# Binding the helix and strand edge of a bacterial BolA protein

The binder covers a surface where a helical face meets an exposed strand edge on its target, a bacterial BolA family transcriptional regulator. This 79-residue minibinder lays its first two strands against the helices and pairs its third with that edge through backbone hydrogen bonds. All structures and binding effects described here are computed, not measured in a laboratory.

Target sequence: MMATPATVAQLIRDAFECESVEVEDLTGTQNHYGVTVVSAAFQGKSAVERHQMVYRALGELMKEEVHALTINPKLP

Starting binder: GNPNIDVVPLVRKRGRPEHIFLWVILEDKKRGETFGFGAEVEVEDGIIRFLRIDIPEDFRYLIDEIKESIEEFVYKLLQ

Computed backbone of the complex, before any changes:
């Protein structure tokens, strides 16, 4: 699976229920993404825990293709 | 103020040297945003060599603190 904004967004939606997911390739290099996620699944989670929920969703992409993430996790 | 720095392991490849892929998480407590980026180190005989730190330009002023956090985490892992 190649890292693109669409594939990153789909992986996040597949991992937990999201009201919305917005993903942008911040540098145009397909390895640094800005992610805004609105989800009730973040209830009771710290900022670091919410970050981890997102990168765990990306799975294998985190090994080589995704080098940086800016994450803005929100509750509905 | 300076963000909080957390380091977590992503992949540990046993060998000589060991290769450890790390994720560094910076928390901006004012905005509730987090910034994460990858780092790669090799470890041989207790010596850490930094191969890569994918630090965003805006955070390069924290490079020494980030390296120190990585070192503390790795040395705990080796104990």
């Amino acid at each position: 699976m190649m890292a693109t904004p669409a594939t990153v967004a789909q992986l996040i939606r597949d991992a937990f229920e999201c009201e919305s997911v917005e993903v942008e390739d911040l540098t145009g290099t397909q390895n640094h993404y800005g992610v805004t996620v609105v989800s009730a699944a973040f209830q009771g989670k710290s900022a670091v825990e919410r970050h981890q929920m997102v990168y765990r969703a990306l799975g294998e992409l985190m090994k080589e293709e995704v080098h940086a993430l800016t994450i803005n996790p929100k509750l509905p | 103020g300076n963000p909080n720095i957390d380091v977590v392991p992503l992949v540990r490849k046993r060998g000589r040297p060991e290769h450890i892929f790390l994720w560094v998480i910076l928390e901006d407590k004012k905005r509730g945003e987090t910034f994460g980026f990858g780092a790669e180190v090799e470890v041989e005989d207790g010596i850490i060599r930094f191969l890569r730190i994918d630090i965003p330009e805006d955070f390069r002023y924290l490079i020494d603190e980030i390296k120190e956090s990585i070192e503390e985490f790795v040395y705990k892992l080796l104990q």

Each design is made from, and compared with, the best so far, called the reference. Swaps carry forward only when a design becomes the new reference. Residues belong to the binder unless marked as the target's.

## The central strands and the target's strand edge

Q: Ile25, on the second strand, rests against target Val48 and His51. What does Ile25→Ala do?

A: Predicted binding is greatly reduced, and the model finds no reliable placement for the binder. Alanine is probably too short to fill the space against the helix.

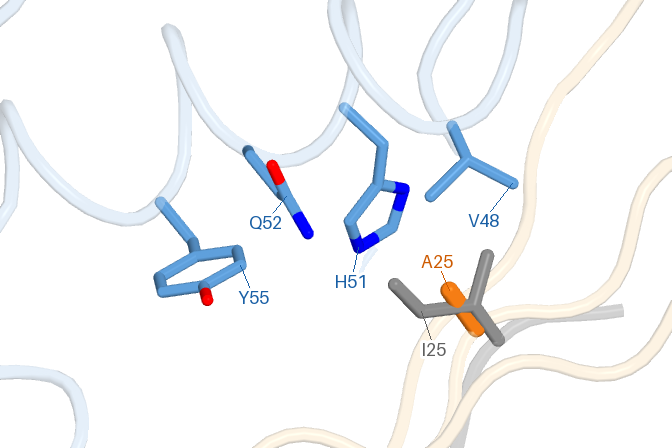
Ile25→Ala near target Val48, His51, Gln52 and Tyr55, with the old side chain gray, the new one orange and target residues blue. Each close-up shows one of several predicted models, with close polar atoms joined by dashes; the discussion ignores those that don't recur across predictions.

Q: Gly36, on the third strand, shares a backbone hydrogen bond with target Leu69. How does Ile25→Val + Gly36→Ser fare?

A: Predicted affinity decreases, and the pose is uncertain. Valine may loosen the helix packing, or serine may crowd the paired strands.

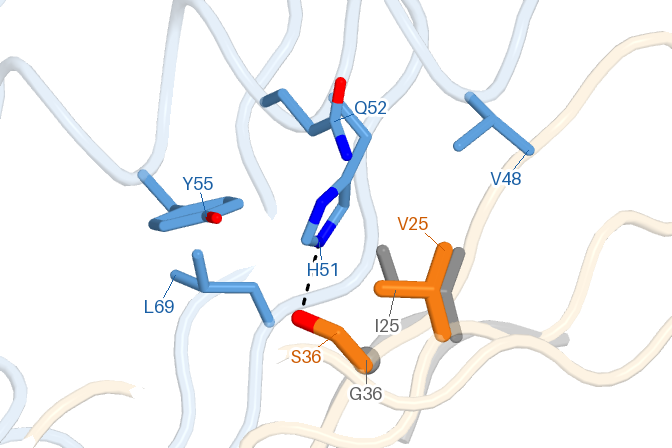
Ile25→Val + Gly36→Ser near target Val48, His51 and Leu69.

Q: Next to Gly36, Phe37 lies against target Ala68. What follows from Gly36→Glu + Phe37→Tyr?

A: This design is far less likely to bind, by the model. No convincing complex emerges. Glutamate may force bulk and charge into a tight space, though tyrosine could also contribute.

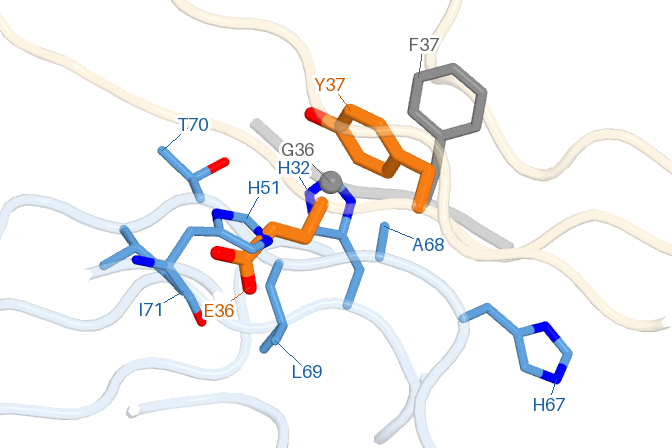
Gly36→Glu + Phe37→Tyr, laid onto the reference pose, near target His51, Ala68 and Leu69.

Q: Phe35 covers target Thr70. What is the effect of Phe35→Asp?

A: Predicted affinity decreases sharply, leaving no dependable pose. A short, charged side chain seems a poor substitute for a ring lying across the threonine.

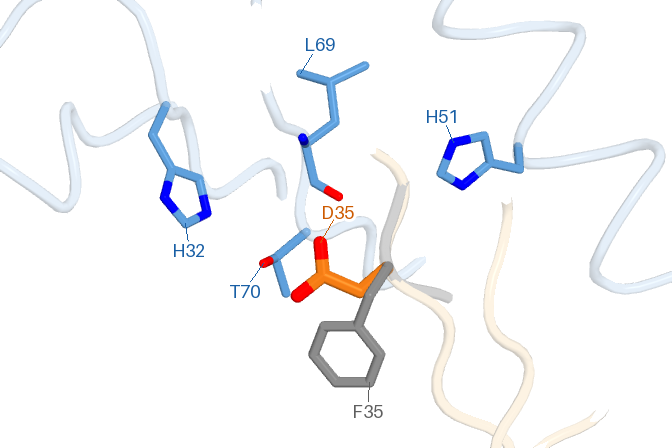
Phe35→Asp, laid onto the reference pose, near target His32, Leu69 and Thr70.

Q: Trp23 hydrogen-bonds to target His51 and nestles among target Tyr55, Met62, His67, Ala68 and Leu69. What about Trp23→Leu + Ile25→Met?

A: Predicted binding is much reduced, and the contacts cannot be assigned. Both replacements are hydrophobic, which suggests that shape, or tryptophan's hydrogen bond, matters beyond oiliness alone.

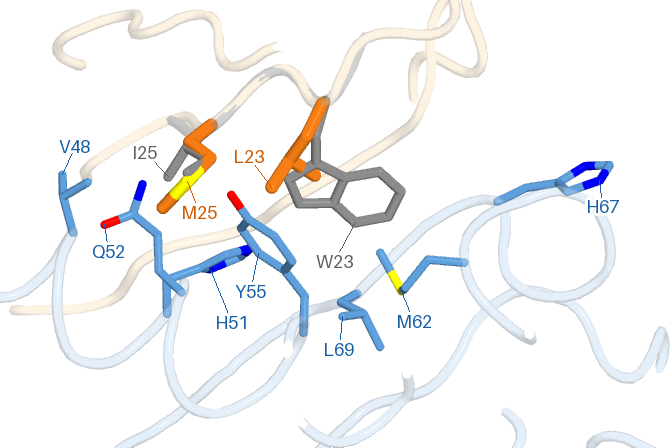
Trp23→Leu + Ile25→Met, laid onto the reference pose, near target Val48, His51, Tyr55 and Met62.

Q: Asp6, on the first strand, touches target Val48. How does Asp6→Met + Trp23→Asn compare?

A: The model rates binding as less likely and settles on no clear arrangement. Small, polar asparagine plausibly leaves the tryptophan's site underfilled, but methionine's part is unknown.

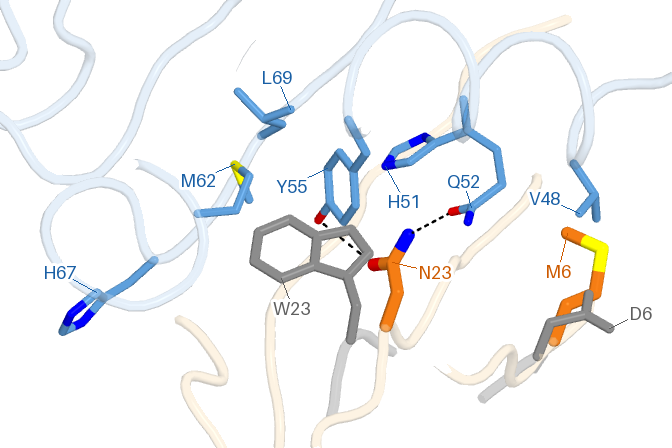
Asp6→Met + Trp23→Asn near target Val48, His51, Tyr55 and Met62.

Q: Gly36 pairs with target Leu69, while Arg52, on the fourth strand, has no lasting target contact. What does Gly36→Ser + Arg52→Gln do?

A: Predicted affinity decreases steeply, with no trustworthy pose. Serine may again crowd the interface, though the contacts do not explain why this pair fares worse than the earlier one containing it.

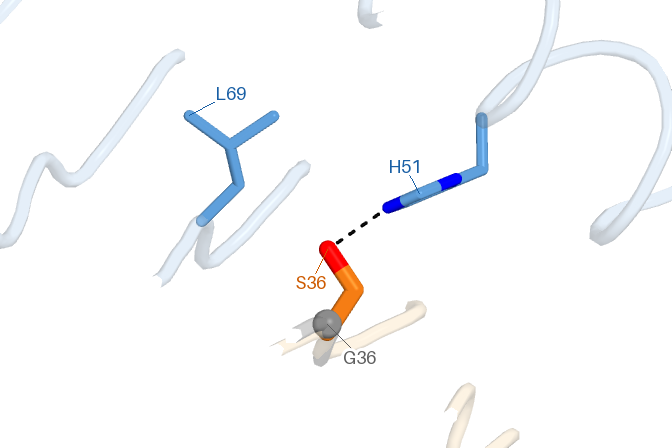
Gly36→Ser near target His51 and Leu69.

Q: Thr34 touches target Ala47, hydrogen-bonds to target His51 and pairs backbones with target Ile71. Like Ile25, it also leans on that histidine. What comes of Ile25→Thr + Thr34→Val?

A: Predicted binding is reduced, and the binder's position is unclear. One swap adds a hydroxyl at a packing site and the other removes one beside the histidine. Either could be costly.

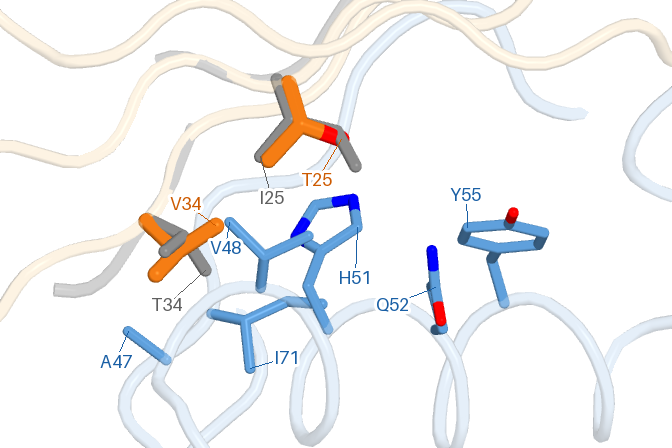
Ile25→Thr + Thr34→Val near target Ala47, Val48, His51 and Ile71.

Q: Trp23 reaches both helix and strand on the target, whereas loop residue Arg60 makes no steady contact. How does Trp23→Met + Arg60→Leu fare?

A: Predicted affinity decreases, and no firm pose results. Flexible methionine probably cannot replace the broad indole ring, although the loop swap is not tested separately.

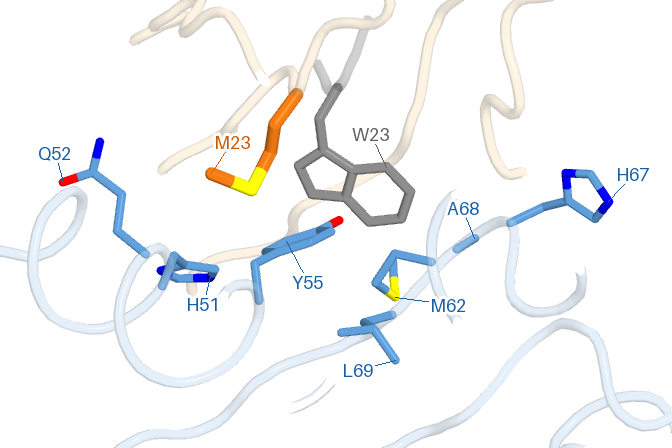
Trp23→Met near target His51, Tyr55, Met62 and Leu69.

Q: Ile25 meets target Val48 and His51, and Phe37 meets target Ala68. What happens with Ile25→Gln + Phe37→Gln?

A: Binding becomes much less likely, by the model, which cannot place the binder reliably. Polar amides presumably suit one or both packing sites poorly.

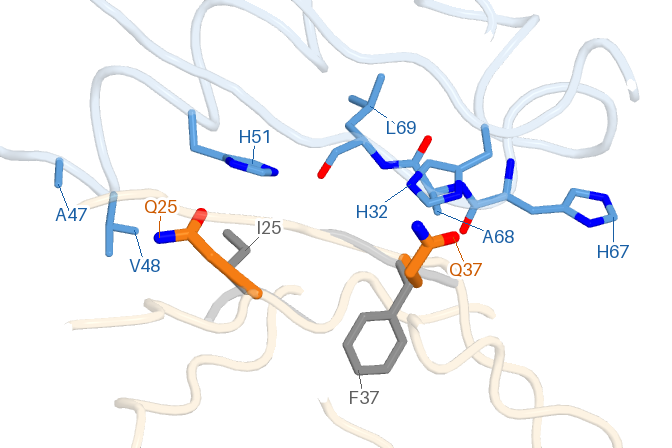
Ile25→Gln + Phe37→Gln, laid onto the reference pose, near target Val48, His51 and Ala68.

## The helical face and its neighbours

Q: Val8, on the first strand, sits against target Tyr55. What does Val8→Asp do?

A: Predicted binding is greatly improved, and this design becomes the reference. Asp8 still touches the tyrosine and now hydrogen-bonds to target Gln52 and Tyr55. Its carboxylate likely satisfies polar groups that valine cannot.

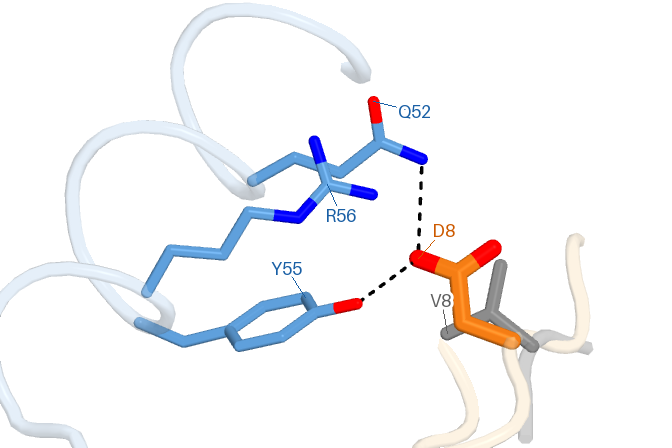
Val8→Asp near target Gln52, Tyr55 and Arg56.

Q: Leu10 also touches target Tyr55, along the helix from Ile25's partners. With Asp8 in place, how does Leu10→Val + Ile25→Ser compare?

A: Predicted affinity decreases greatly, and the complex is no longer well defined. Both side chains shrink, probably removing hydrophobic cover from the helix.

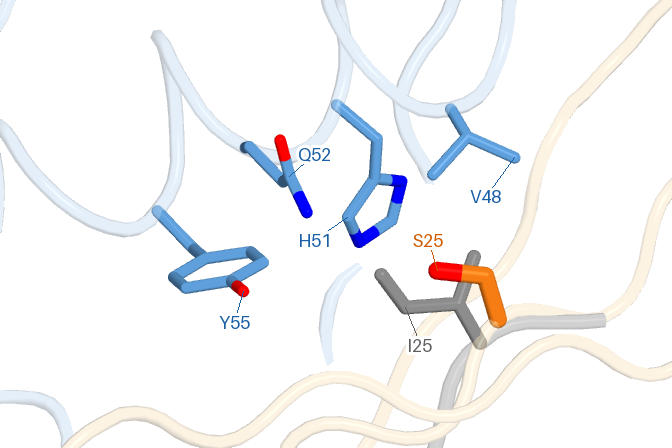
Ile25→Ser near target Val48, His51, Gln52 and Tyr55.

Q: Asp6 contacts target Val48, and Glu27 contacts target Ala47. What follows from Asp6→Ala + Glu27→Ala?

A: Predicted binding is essentially unchanged, so the reference stays. Ala6 makes no steady contact, Ala27 only grazes target Ala47 and Val48, and Phe37 loses touch with target Ala68. The two acids appear to contribute little overall.

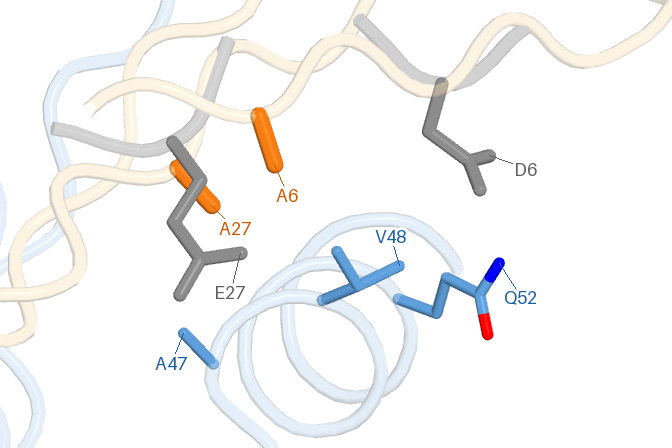
Asp6→Ala + Glu27→Ala near target Ala47, Val48 and Gln52.

Q: Gly36 meets target Leu69 through its backbone. What is the effect of Gly36→Met alone?

A: Predicted binding is severely reduced, with no credible pose. Together with the serine and glutamate designs, this suggests that strand pairing leaves no room for a side chain here.

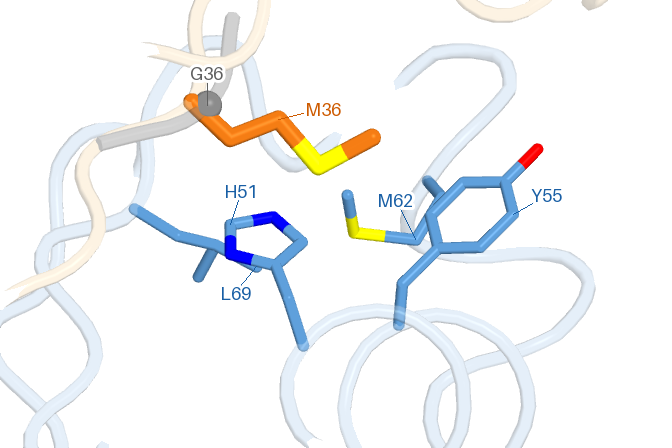
Gly36→Met near target His51, Tyr55, Met62 and Leu69.

## The rim and the adjoining strands

Q: Asp6 touches target Val48, and Phe21, on the second strand, just brushes target Lys63. What does Asp6→Ala + Phe21→Lys do?

A: Predicted affinity increases, and both swaps enter the reference. Lys21 hydrogen-bonds to the backbone of target Lys63 and forms a salt bridge with target Glu64. Ala6 touches target Val48, and Leu10 now reaches target Met62. The charge pairing is a plausible reason, but neither swap is tested alone.

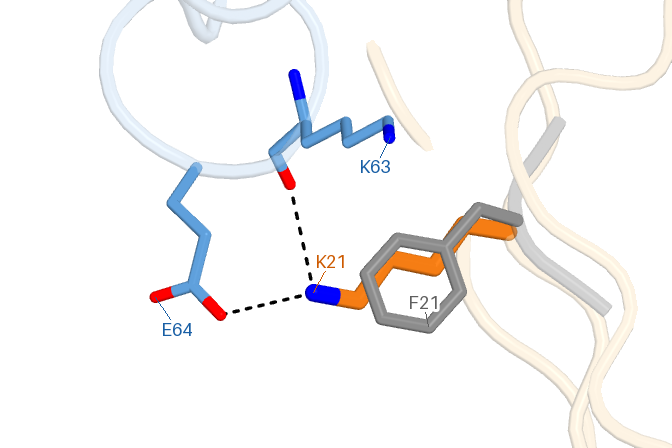
Phe21→Lys near target Lys63 and Glu64.

Q: Lys21 now engages target Lys63 and Glu64, while Trp23 spans helix and strand. How does Lys21→His + Trp23→Tyr fare?

A: The design is less likely to bind, by the model. His21 touches target Lys63 and keeps the backbone bond, but lacks the salt bridge. Tyr23 holds on to target His51, Tyr55 and Met62, hydrogen bond included, yet misses target His67, Ala68 and Leu69. These losses seem to outweigh Ile25's new contact with target Tyr55.

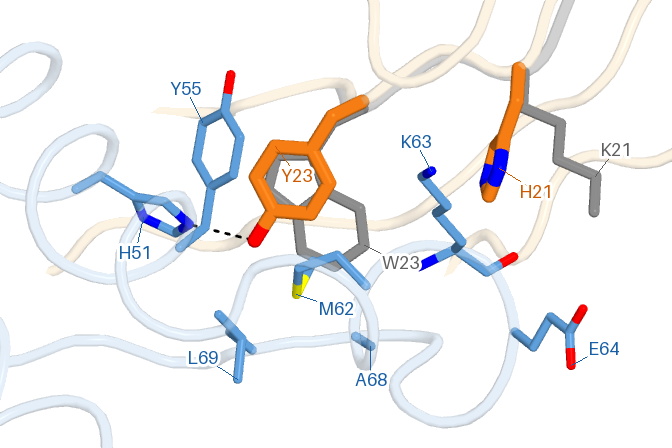
Lys21→His + Trp23→Tyr near target His51, Tyr55, Met62, Lys63 and Glu64.

Q: On the third strand, Glu33 lies against target Asn72 and Phe35 against target Thr70. What comes of Glu33→Arg + Phe35→His?

A: Predicted binding is improved, making this the reference. Both contacts persist, and His35 adds a hydrogen bond to target Thr70. Unlike aspartate, histidine offers polarity while keeping a ring, which may help, though arginine could share the credit.

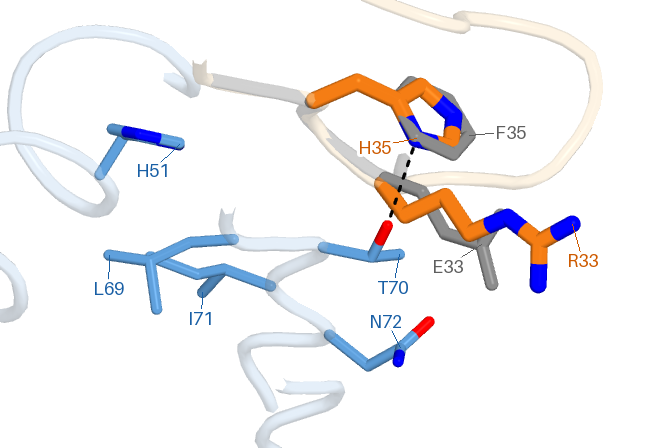
Glu33→Arg + Phe35→His near target Thr70, Ile71 and Asn72.

Q: Arg33 touches target Asn72, and Gly38 pairs backbones with target His67. What happens with Arg33→Pro + Gly38→Ser?

A: Predicted affinity decreases. Both contacts survive and Glu27 gains one with target Val48, but Lys21 loses its salt bridge. Proline may strain the strand or serine may shift it; the contacts do not settle the cause.

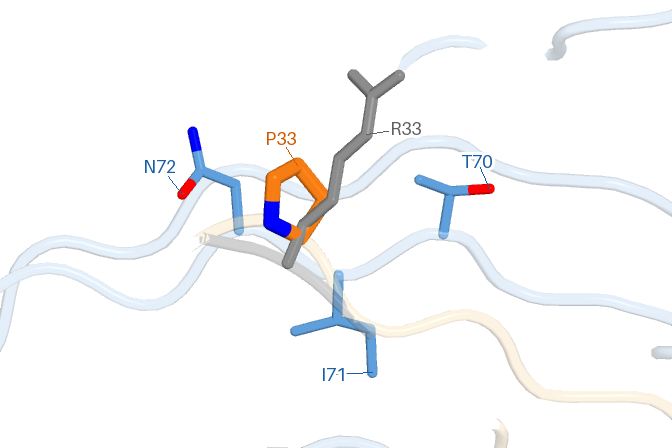
Arg33→Pro near target Thr70, Ile71 and Asn72.

Q: Lys21 bonds with target Lys63 and Glu64, and Glu27 rests on target Ala47. What does Lys21→Val + Glu27→Arg do?

A: Predicted binding is reduced. Val21 has no stable contact, Ala6 leaves target Val48, and Asp8 loses its hydrogen bonds. Arg27 touches target Ala47 and, along with Asp8, target Val48, while Arg12 hydrogen-bonds to target Tyr55 and the backbone of target Met62. These gains apparently cannot replace the lost polar links.

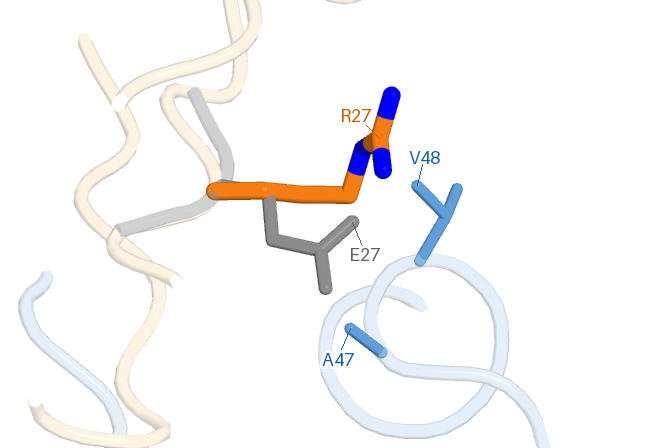
Glu27→Arg near target Ala47 and Val48.

## The whole interface

The best design carries Asp6→Ala + Val8→Asp + Phe21→Lys + Glu33→Arg + Phe35→His. Its predicted binding is greatly improved over the start. In its confidently modelled interface, Asp8 also forms a salt bridge with target Arg56.

Final binder: GNPNIAVDPLVRKRGRPEHIKLWVILEDKKRGRTHGFGAEVEVEDGIIRFLRIDIPEDFRYLIDEIKESIEEFVYKLLQ

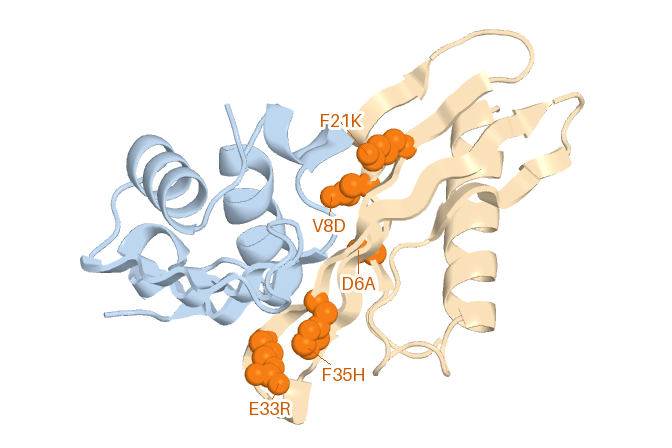
The final complex, with the target pale blue, the binder pale orange and side chains that differ from the start as orange spheres.

The predictions favor a binder that pairs with the target's strand edge and packs closely against its helix. At the centre, they favor tryptophan at binder position 23 to span helix and strand, isoleucine at 25 against target Val48 and His51, and glycine at 36. Every design that replaces one of these loses predicted affinity, though many also carry a second swap.

Around that centre, they favor matched polar groups, most clearly aspartate at 8 facing target Gln52, Tyr55 and Arg56. Paired swaps also support lysine at 21 near target Glu64 and histidine at 35 over target Thr70, while positions 6 and 27 tolerate alanine. By the model, the things to avoid are smaller or more polar residues at 23 and 25, a side chain at 36, aspartate at 35, and possibly proline within the pairing strand.